Scientist: Which surface of the target, a polyhydroxyalkanoic acid system protein from Burkholderiales, does this antibody Fv cover?

Colleague: It covers a largely helical patch rich in phenylalanine and leucine, bordered by charged and polar residues. Every structure and outcome here is computed, with nothing measured in a lab.

Scientist: The target sequence is: MTDIRITRSHGLPPEQARSAAQKMADRMVSEFDMKTQWNGDVLAFERSGVSGTLALRENEAQVEVKLDFLFKAFASTLEEKIARNMDKAFGIPA

The starting binder is: VH: EVQLVQSGAEVKKPGSSVKVSCKASGGNMKYLLISWVRQAPGQGLEWMGVINVNDGDANYAQKFQGRVTITADESTSTAYMELSSLRSEDTAVYYCARITLLEGTLSRVPYWGQGTLVTVSS VL: NFMLTQPHSVSESPGKTVTISCTRSSGSITSNYVQWYQQRPGSAPTTVIYDNSKRPSGVPDRFSGSIDSSSNSASLTISGLKTEDEADYYCQSYDSSVDRAVFGGGTKLTVL

The two are predicted to dock like this:
Amino acid sequence: MTDIRITRSHGLPPEQARSAAQKMADRMVSEFDMKTQWNGDVLAFERSGVSGTLALRENEAQVEVKLDFLFKAFASTLEEKIARNMDKAFGIPA
Amino acid sequence: EVQLVQSGAEVKKPGSSVKVSCKASGGNMKYLLISWVRQAPGQGLEWMGVINVNDGDANYAQKFQGRVTITADESTSTAYMELSSLRSEDTAVYYCARITLLEGTLSRVPYWGQGTLVTVSS
Amino acid sequence: NFMLTQPHSVSESPGKTVTISCTRSSGSITSNYVQWYQQRPGSAPTTVIYDNSKRPSGVPDRFSGSIDSSSNSASLTISGLKTEDEADYYCQSYDSSVDRAVFGGGTKLTVL
């Protein structure tokens, strides 16, 4: 069951989309203390109480996140932070 | 500044109930989690449960399931712990702890109340 | 469902360094972050370490926390020991599978 779902369109070629996802992963590591791992076109990320994926598709990227009880209280704050990092990485204007 | 203020000490008879309050103030009040932890004389810390004050959703330690009820009043930012069917072994200091999201991070830092002594004696 | 095991007591001289261990009985210590609480006699606990190794504002940098995956344990290290460090210390983690907090049994630190 997914607690957070964020979808963004991109017009990037596959290599550029992968590079954008990697930049997002790097920010998630530094900002949120996440561990990340690629499985094909899916980037898995996790930390204590938070787990999720970023799936790359032809013209979109989708993030799905599951939270433990303690983090569910902060779901909207976490969603804002993830969305902001995604927008920055994929070059999506404010 | 983050503050937690608990209700005063209580003396109860076996078989009765006690309700301890914990009022939070200061810091980020938007999403408020309150845990309850007790400590019997000379013993360690024992977790009882946690509540999200904003929506009233609560989770309990298995040991206390059926005897403890944790509730909240969002309008006063106050959590309550009620323990029923009291026994002498329930004599303890009851602490609340506030779990808040540290601004600008995903870190959750616990802050503790002053404690409430509950004595169960005949 | 796991337990956190701490030594019952430790002691050390002022100015020296002490390490208090916190060993997880099943599953990985890395699955959830570990907190450390200090409780002086007659007082409420206070947080000295959160999220494995971070210090709240006002906690001296001589307090540090660490994780050792190979021994499946967390450690609280206090360097430059002072007499005011004499207290009980508790580790705490969270079991996300059942959404319950787990506390260690506590360690009494004596500064001789």

Colleague: HC and LC mark the binder's heavy and light chains, and residues with neither label are the target's. Numbering runs sequentially along each chain. Each mutant is compared with the parent, the best design so far.

Scientist: Does HC T100Y+T105E undermine what the starting design does well?

Colleague: Yes, it is predicted to undermine it badly. In the parent's CDR-H3, HC T100 only grazes F74, and HC T105 has no steady contact. The mutant cannot be placed reliably on the target, so contacts offer no explanation, and neither mutation can be blamed alone.

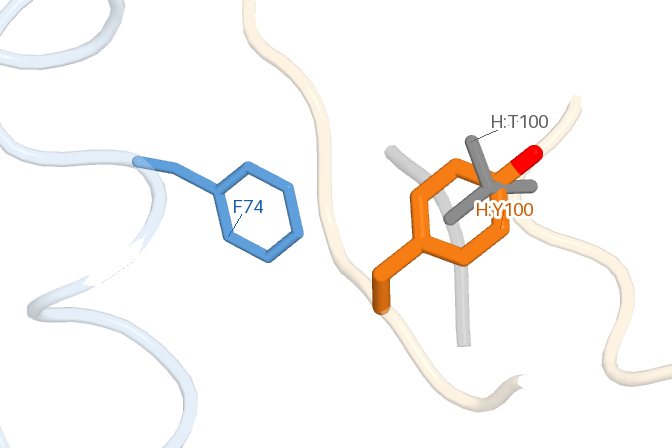
HC T100Y is shown near F74 with the mutant laid onto the parent's pose, the old side chain gray, the new one orange and target residues blue. Each close-up shows one of several predicted models, with close polar atoms joined by dashes; some don't hold up in repeat predictions, and the text doesn't count them.

Scientist: Does HC M29R strengthen the binder's hold?

Colleague: No, predicted binding stays roughly where it is. Neither methionine nor arginine at this CDR-H1 position steadily reaches the target. Elsewhere, HC N52 meets A73 and LC S96 loses its hydrogen bond to D68. The parent stays.

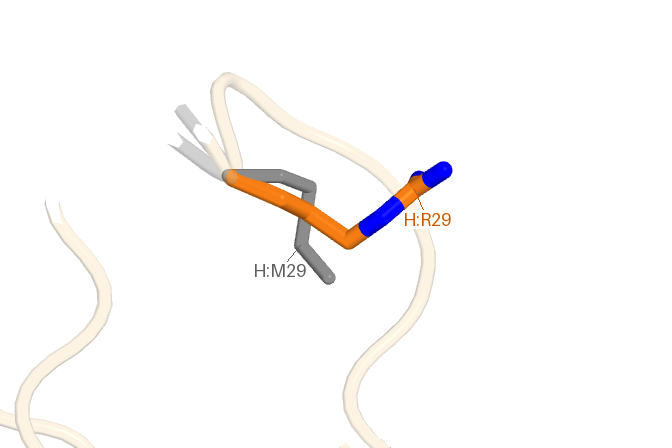
HC M29R is shown with no target residue close enough to draw.

Scientist: Would HC R108L be a stronger or a weaker candidate?

Colleague: Far stronger, by prediction, and it becomes the parent. This CDR-H3 arginine lies against L70, F71 and F74, with its positive charge close to that of R47. Leucine keeps those hydrophobic contacts without the charge, which probably relieves repulsion and the cost of burying a charged group. HC L106 also gains a backbone hydrogen bond to R47, though it loses contact with F71.

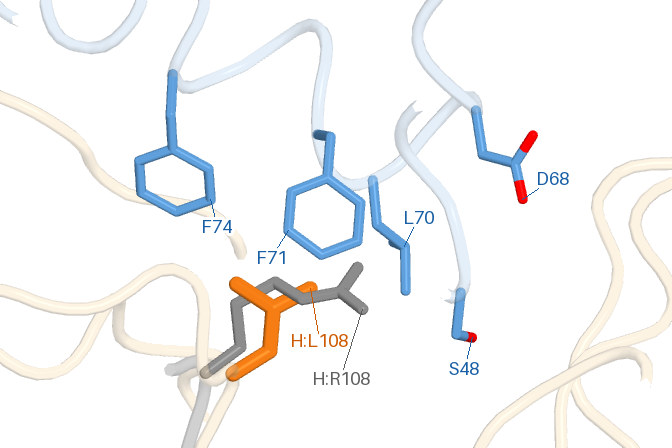
HC R108L is shown with S48, D68, L70, F71 and F74.

Scientist: Does HC L33R bring about stronger binding than the new parent's?

Colleague: No, modelled binding weakens sharply. The CDR-H1 leucine nestles against L70, A73 and F74, whereas arginine keeps only A73. HC V50 and HC N59 also come away from F69. A long, charged side chain appears poorly suited to this nonpolar spot, and the leucine stays.

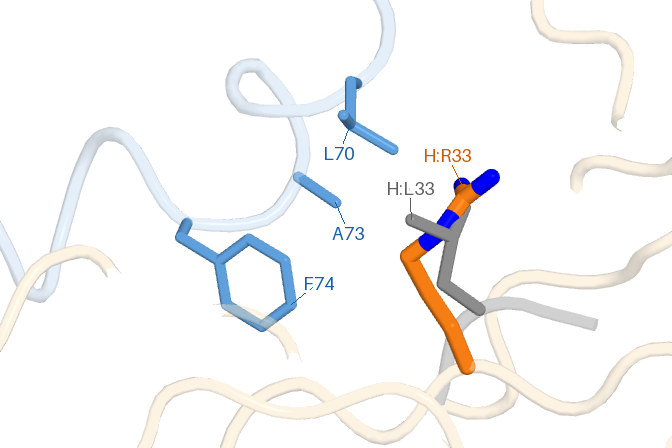
HC L33R is shown with L70, A73 and F74.

Scientist: Does HC Y31H+P110Y undermine what the parent already does well?

Colleague: No, it builds on it in the predictions, and both mutations carry forward. At HC 31, tyrosine touches F74 and hydrogen-bonds to S76 and T77. The smaller histidine keeps F74 and T77 but trades the S76 bond for one to the backbone of A73, perhaps fitting the helix better. HC 110 has no steady contact either way, but replacing proline could alter CDR-H3's shape, so the credit cannot be divided.

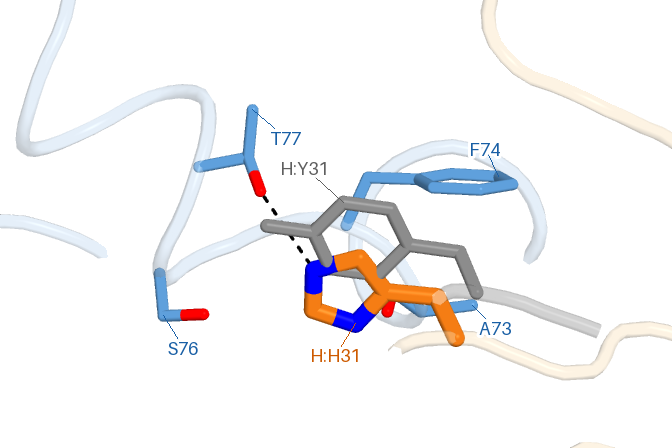
HC Y31H is shown with A73, F74, S76 and T77.

Scientist: Does HC N52H tighten the grip on the target?

Colleague: No, computed binding is about the same, so the parent stands. The CDR-H2 asparagine touches A73, while histidine also reaches F69 and K72 and hydrogen-bonds to the F69 backbone. LC N32 loses its bond to S48, however. Extra local contacts need not improve the whole interface.

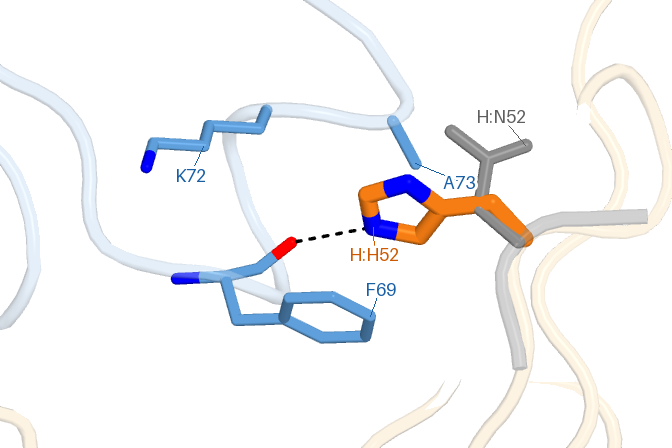
HC N52H is shown with F69, K72 and A73.

Scientist: Would HC L33I make a stronger or a weaker binder?

Colleague: Weaker, the predictions suggest, so leucine remains. Isoleucine still meets L70, A73 and F74, but HC N52 loses A73 and LC S96 no longer rests against D68. The two side chains are similarly hydrophobic, so shape is the likely issue: isoleucine branches closer to the backbone.

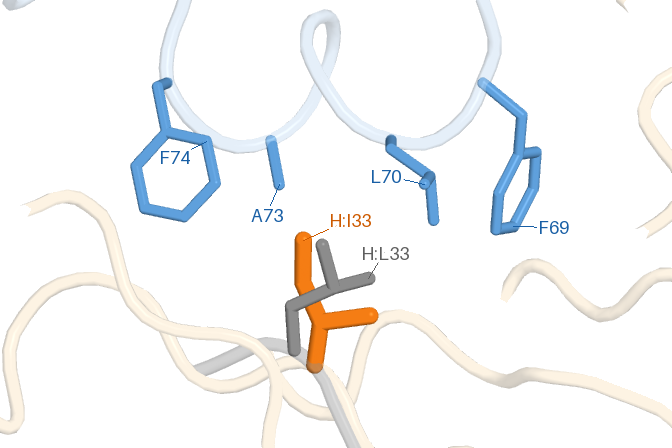
HC L33I is shown with F69, L70, A73 and F74.

Scientist: Does HC L33F+L106Y yield stronger binding than the parent's?

Colleague: No, binding is predicted to be far weaker, and the pair is dropped. Phenylalanine at HC 33 trades F74 for F69. Tyrosine at HC 106 keeps F32 and the backbone bond to R47, but exchanges packing against R47 and L78 for F74. HC H31 also loses F74 and T77. The larger rings may crowd the interface, though either could be responsible.

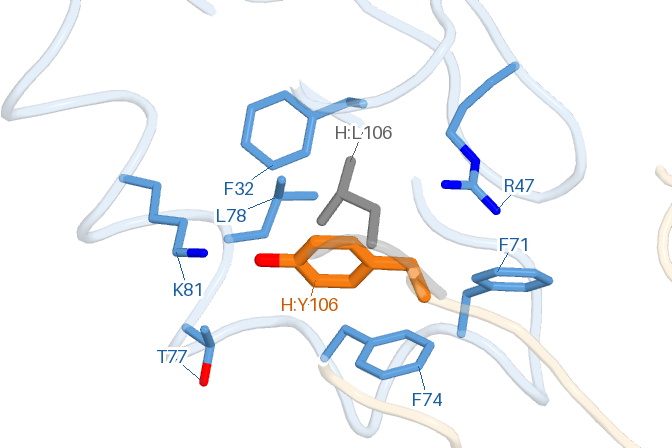
HC L106Y is shown with F32, R47, F71, F74, T77, L78 and K81.

Scientist: Does HC A58D undercut the parent?

Colleague: No, it is expected to keep pace, without replacing it. Alanine and aspartate both merely brush F69 from CDR-H2, which may be why the charge is tolerated. Some light-chain contacts with S48 and D68 lapse at no evident cost.

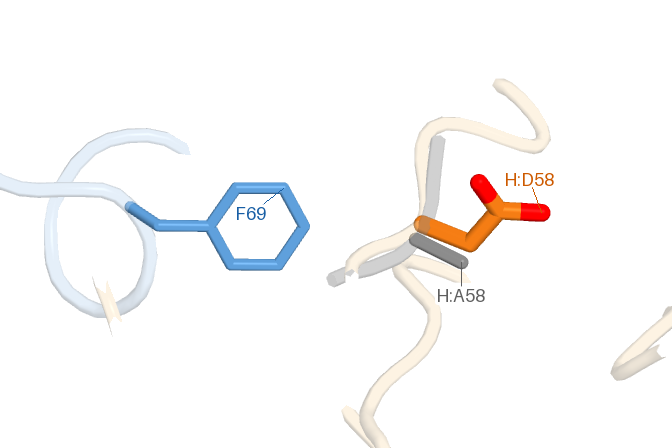
HC A58D is shown with F69.

Scientist: Does LC Y33D+D99Y strengthen the hold?

Colleague: No, modelled binding gets weaker, and neither is kept. In CDR-L1, LC Y33 lies against R47 and S48, with a backbone hydrogen bond to S48. Aspartate replaces all that with a salt bridge to R47. In CDR-L3, tyrosine at LC 99 removes a negative charge near D68 but gives up the bond to the F69 backbone. LC N32 and LC S96 lose hydrogen bonds too. These losses together may outweigh the better charge pairing.

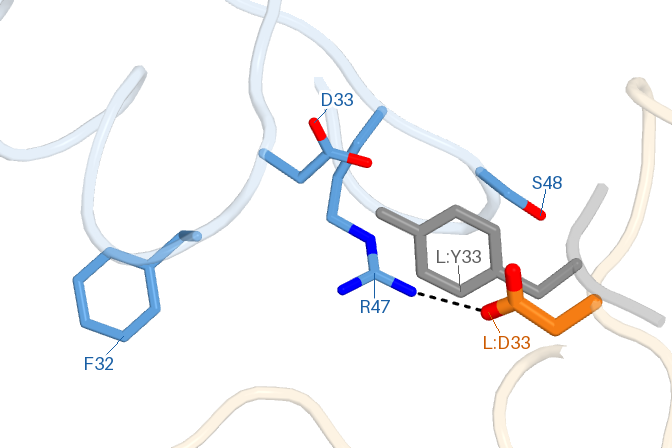
LC Y33D is shown with F32, D33, R47 and S48.

Scientist: Is HC I51L+L101K a stronger or a weaker candidate?

Colleague: Neither; it is predicted to be equivalent, leaving the parent in place. HC 51 goes from no steady contact to skimming F69. At HC 101, lysine leans on F74 as leucine does, presumably through the hydrocarbon part of its side chain. HC H31 loses its hydrogen bonds to A73 and T77, while HC L106 regains F71.

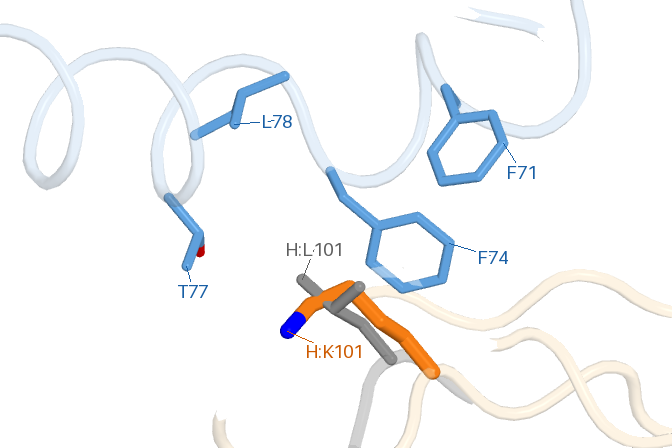
HC L101K is shown with F71, F74, T77 and L78.

Scientist: Does HC V50A bring about stronger binding?

Colleague: No, computed binding matches the parent's, so valine stays. It sits against F69, which the shorter alanine hardly reaches. That CDR-H2 contact seems to contribute little.

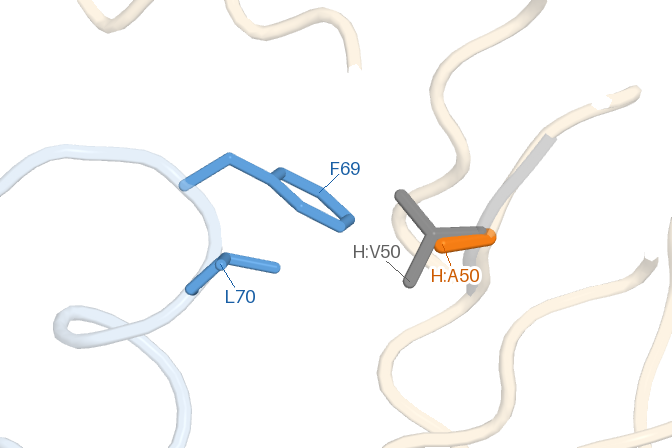
HC V50A is shown with F69 and L70.

Scientist: Does HC T100E + LC D99E undermine the parent's fit?

Colleague: No, it stays level in the predictions, and the parent is unchanged. Glutamate at HC 100 only grazes F74, like threonine. At LC 99, glutamate preserves the packing and backbone bond with F69 and adds contact with D68, but the two negative charges remain close. The interface chemistry changes little.

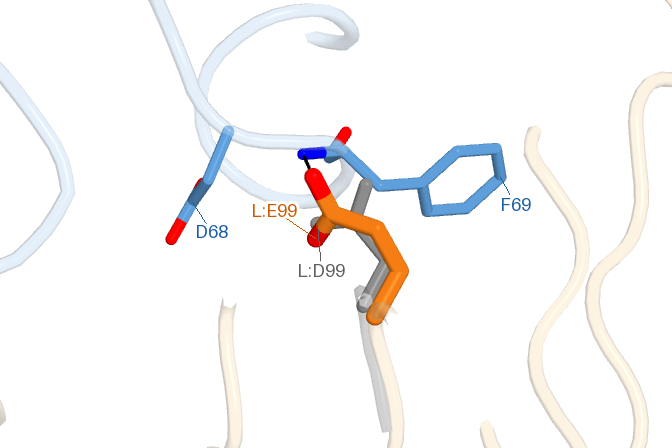
LC D99E is shown with D68 and F69.

Scientist: Does HC D57N + LC Y94R strengthen how the binder holds on?

Colleague: No, expected binding is much the same, so neither carries forward. Asparagine at HC 57 largely loses aspartate's contact with F69. Arginine at LC 94 keeps tyrosine's contact with L70 and forms a salt bridge with D68, but LC S96 lets go of D68 and LC Y33 loses its backbone bond to S48. Gains and losses may cancel.

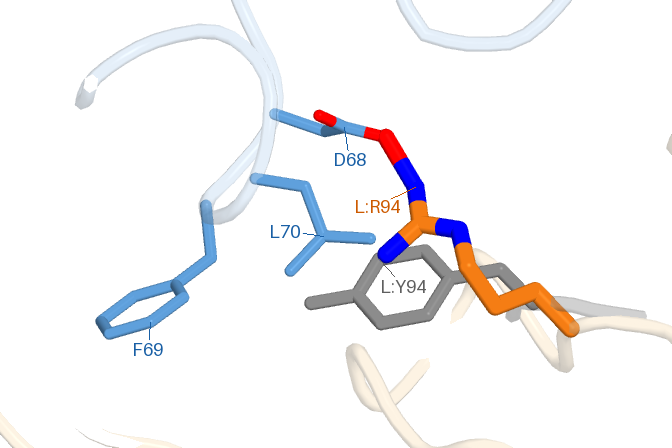
LC Y94R is shown with D68, F69 and L70.

Scientist: Would HC D57Y + LC N32H be stronger or weaker?

Colleague: Neither, as modelled, and the parent remains. Tyrosine at HC 57 scarcely reaches F69, and histidine at LC 32 replaces a hydrogen bond to S48 with a glancing touch. HC L106 picks up F71. Neither original contact looks essential.

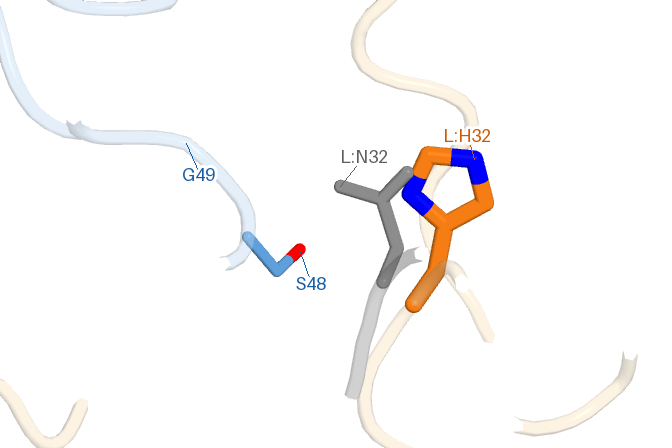
LC N32H is shown with S48 and G49.

Scientist: Does LC S31G give stronger binding than the parent's?

Colleague: No, predicted binding is comparable, so serine stays. Both residues sit at the fringe near S48. Neighbouring LC N32 loses its bond to S48, again with no apparent penalty.

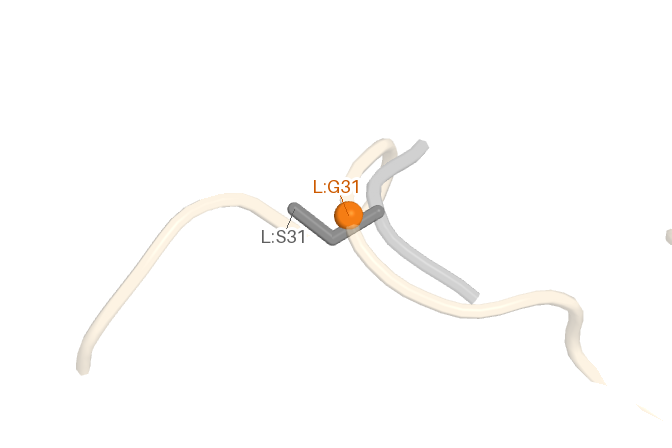
LC S31G is shown with no target residue near enough to draw.

Scientist: Does HC G104E undermine what the parent does well?

Colleague: No, it is predicted to improve on it, and the mutation is kept. Glycine only skims K81 and glutamate only skims E31 and F32, so direct contacts don't explain the gain. Elsewhere, HC K30 forms a salt bridge with E80, HC E103 meets T77, and HC T105 gains a backbone hydrogen bond to R47, although HC L106 stops packing against R47. Replacing flexible glycine may settle CDR-H3 into a more favorable shape.

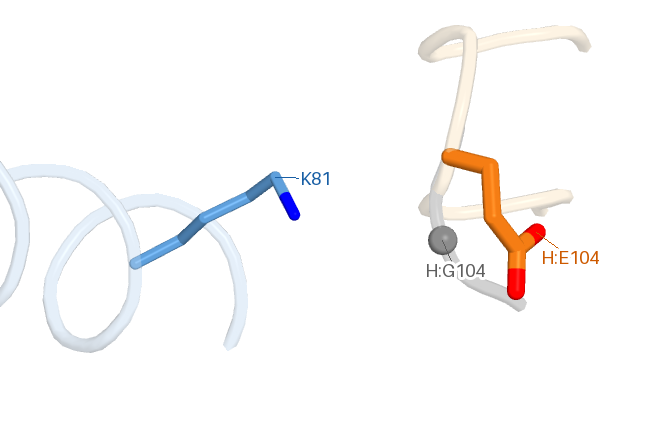
HC G104E is shown with K81.

Scientist: Which design ranks best overall?

Colleague: HC Y31H+G104E+R108L+P110Y is predicted to bind far better than the start, with a confidently modelled interface. Its sequence is: VH: EVQLVQSGAEVKKPGSSVKVSCKASGGNMKHLLISWVRQAPGQGLEWMGVINVNDGDANYAQKFQGRVTITADESTSTAYMELSSLRSEDTAVYYCARITLLEETLSLVYYWGQGTLVTVSS VL: NFMLTQPHSVSESPGKTVTISCTRSSGSITSNYVQWYQQRPGSAPTTVIYDNSKRPSGVPDRFSGSIDSSSNSASLTISGLKTEDEADYYCQSYDSSVDRAVFGGGTKLTVL

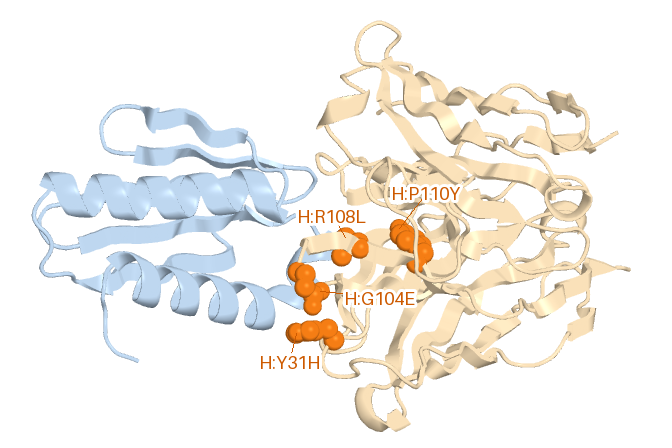
The final complex is shown with the target pale blue, the binder pale orange and the side chains that differ from the start as orange spheres.

Scientist: What does this target want from a binder?

Colleague: The predictions favor leucines at HC 33 and HC 108, covering the hydrophobic patch of L70, F71, A73 and F74. Arginine is much worse at either position, and even isoleucine falls short at HC 33.

Around that core, they favor HC L106 against F32, CDR-H3 backbone bonds to R47, and glutamate over glycine at HC 104. Hydrogen-bonding histidine at HC 31 is favored together with tyrosine at HC 110. In the best design, LC Y33 covers R47 and S48, while LC D99 bonds to the F69 backbone.

The CDR-H2 rim beside F69 tolerates several substitutions, and mutants with a new salt bridge from LC 33 or LC 94 show no predicted gain. The pairs to avoid are HC T100Y+T105E, HC L33F+L106Y and LC Y33D+D99Y, though their individual effects are unresolved. Above all, the predictions favor well-fitting, uncharged side chains at the center of the patch.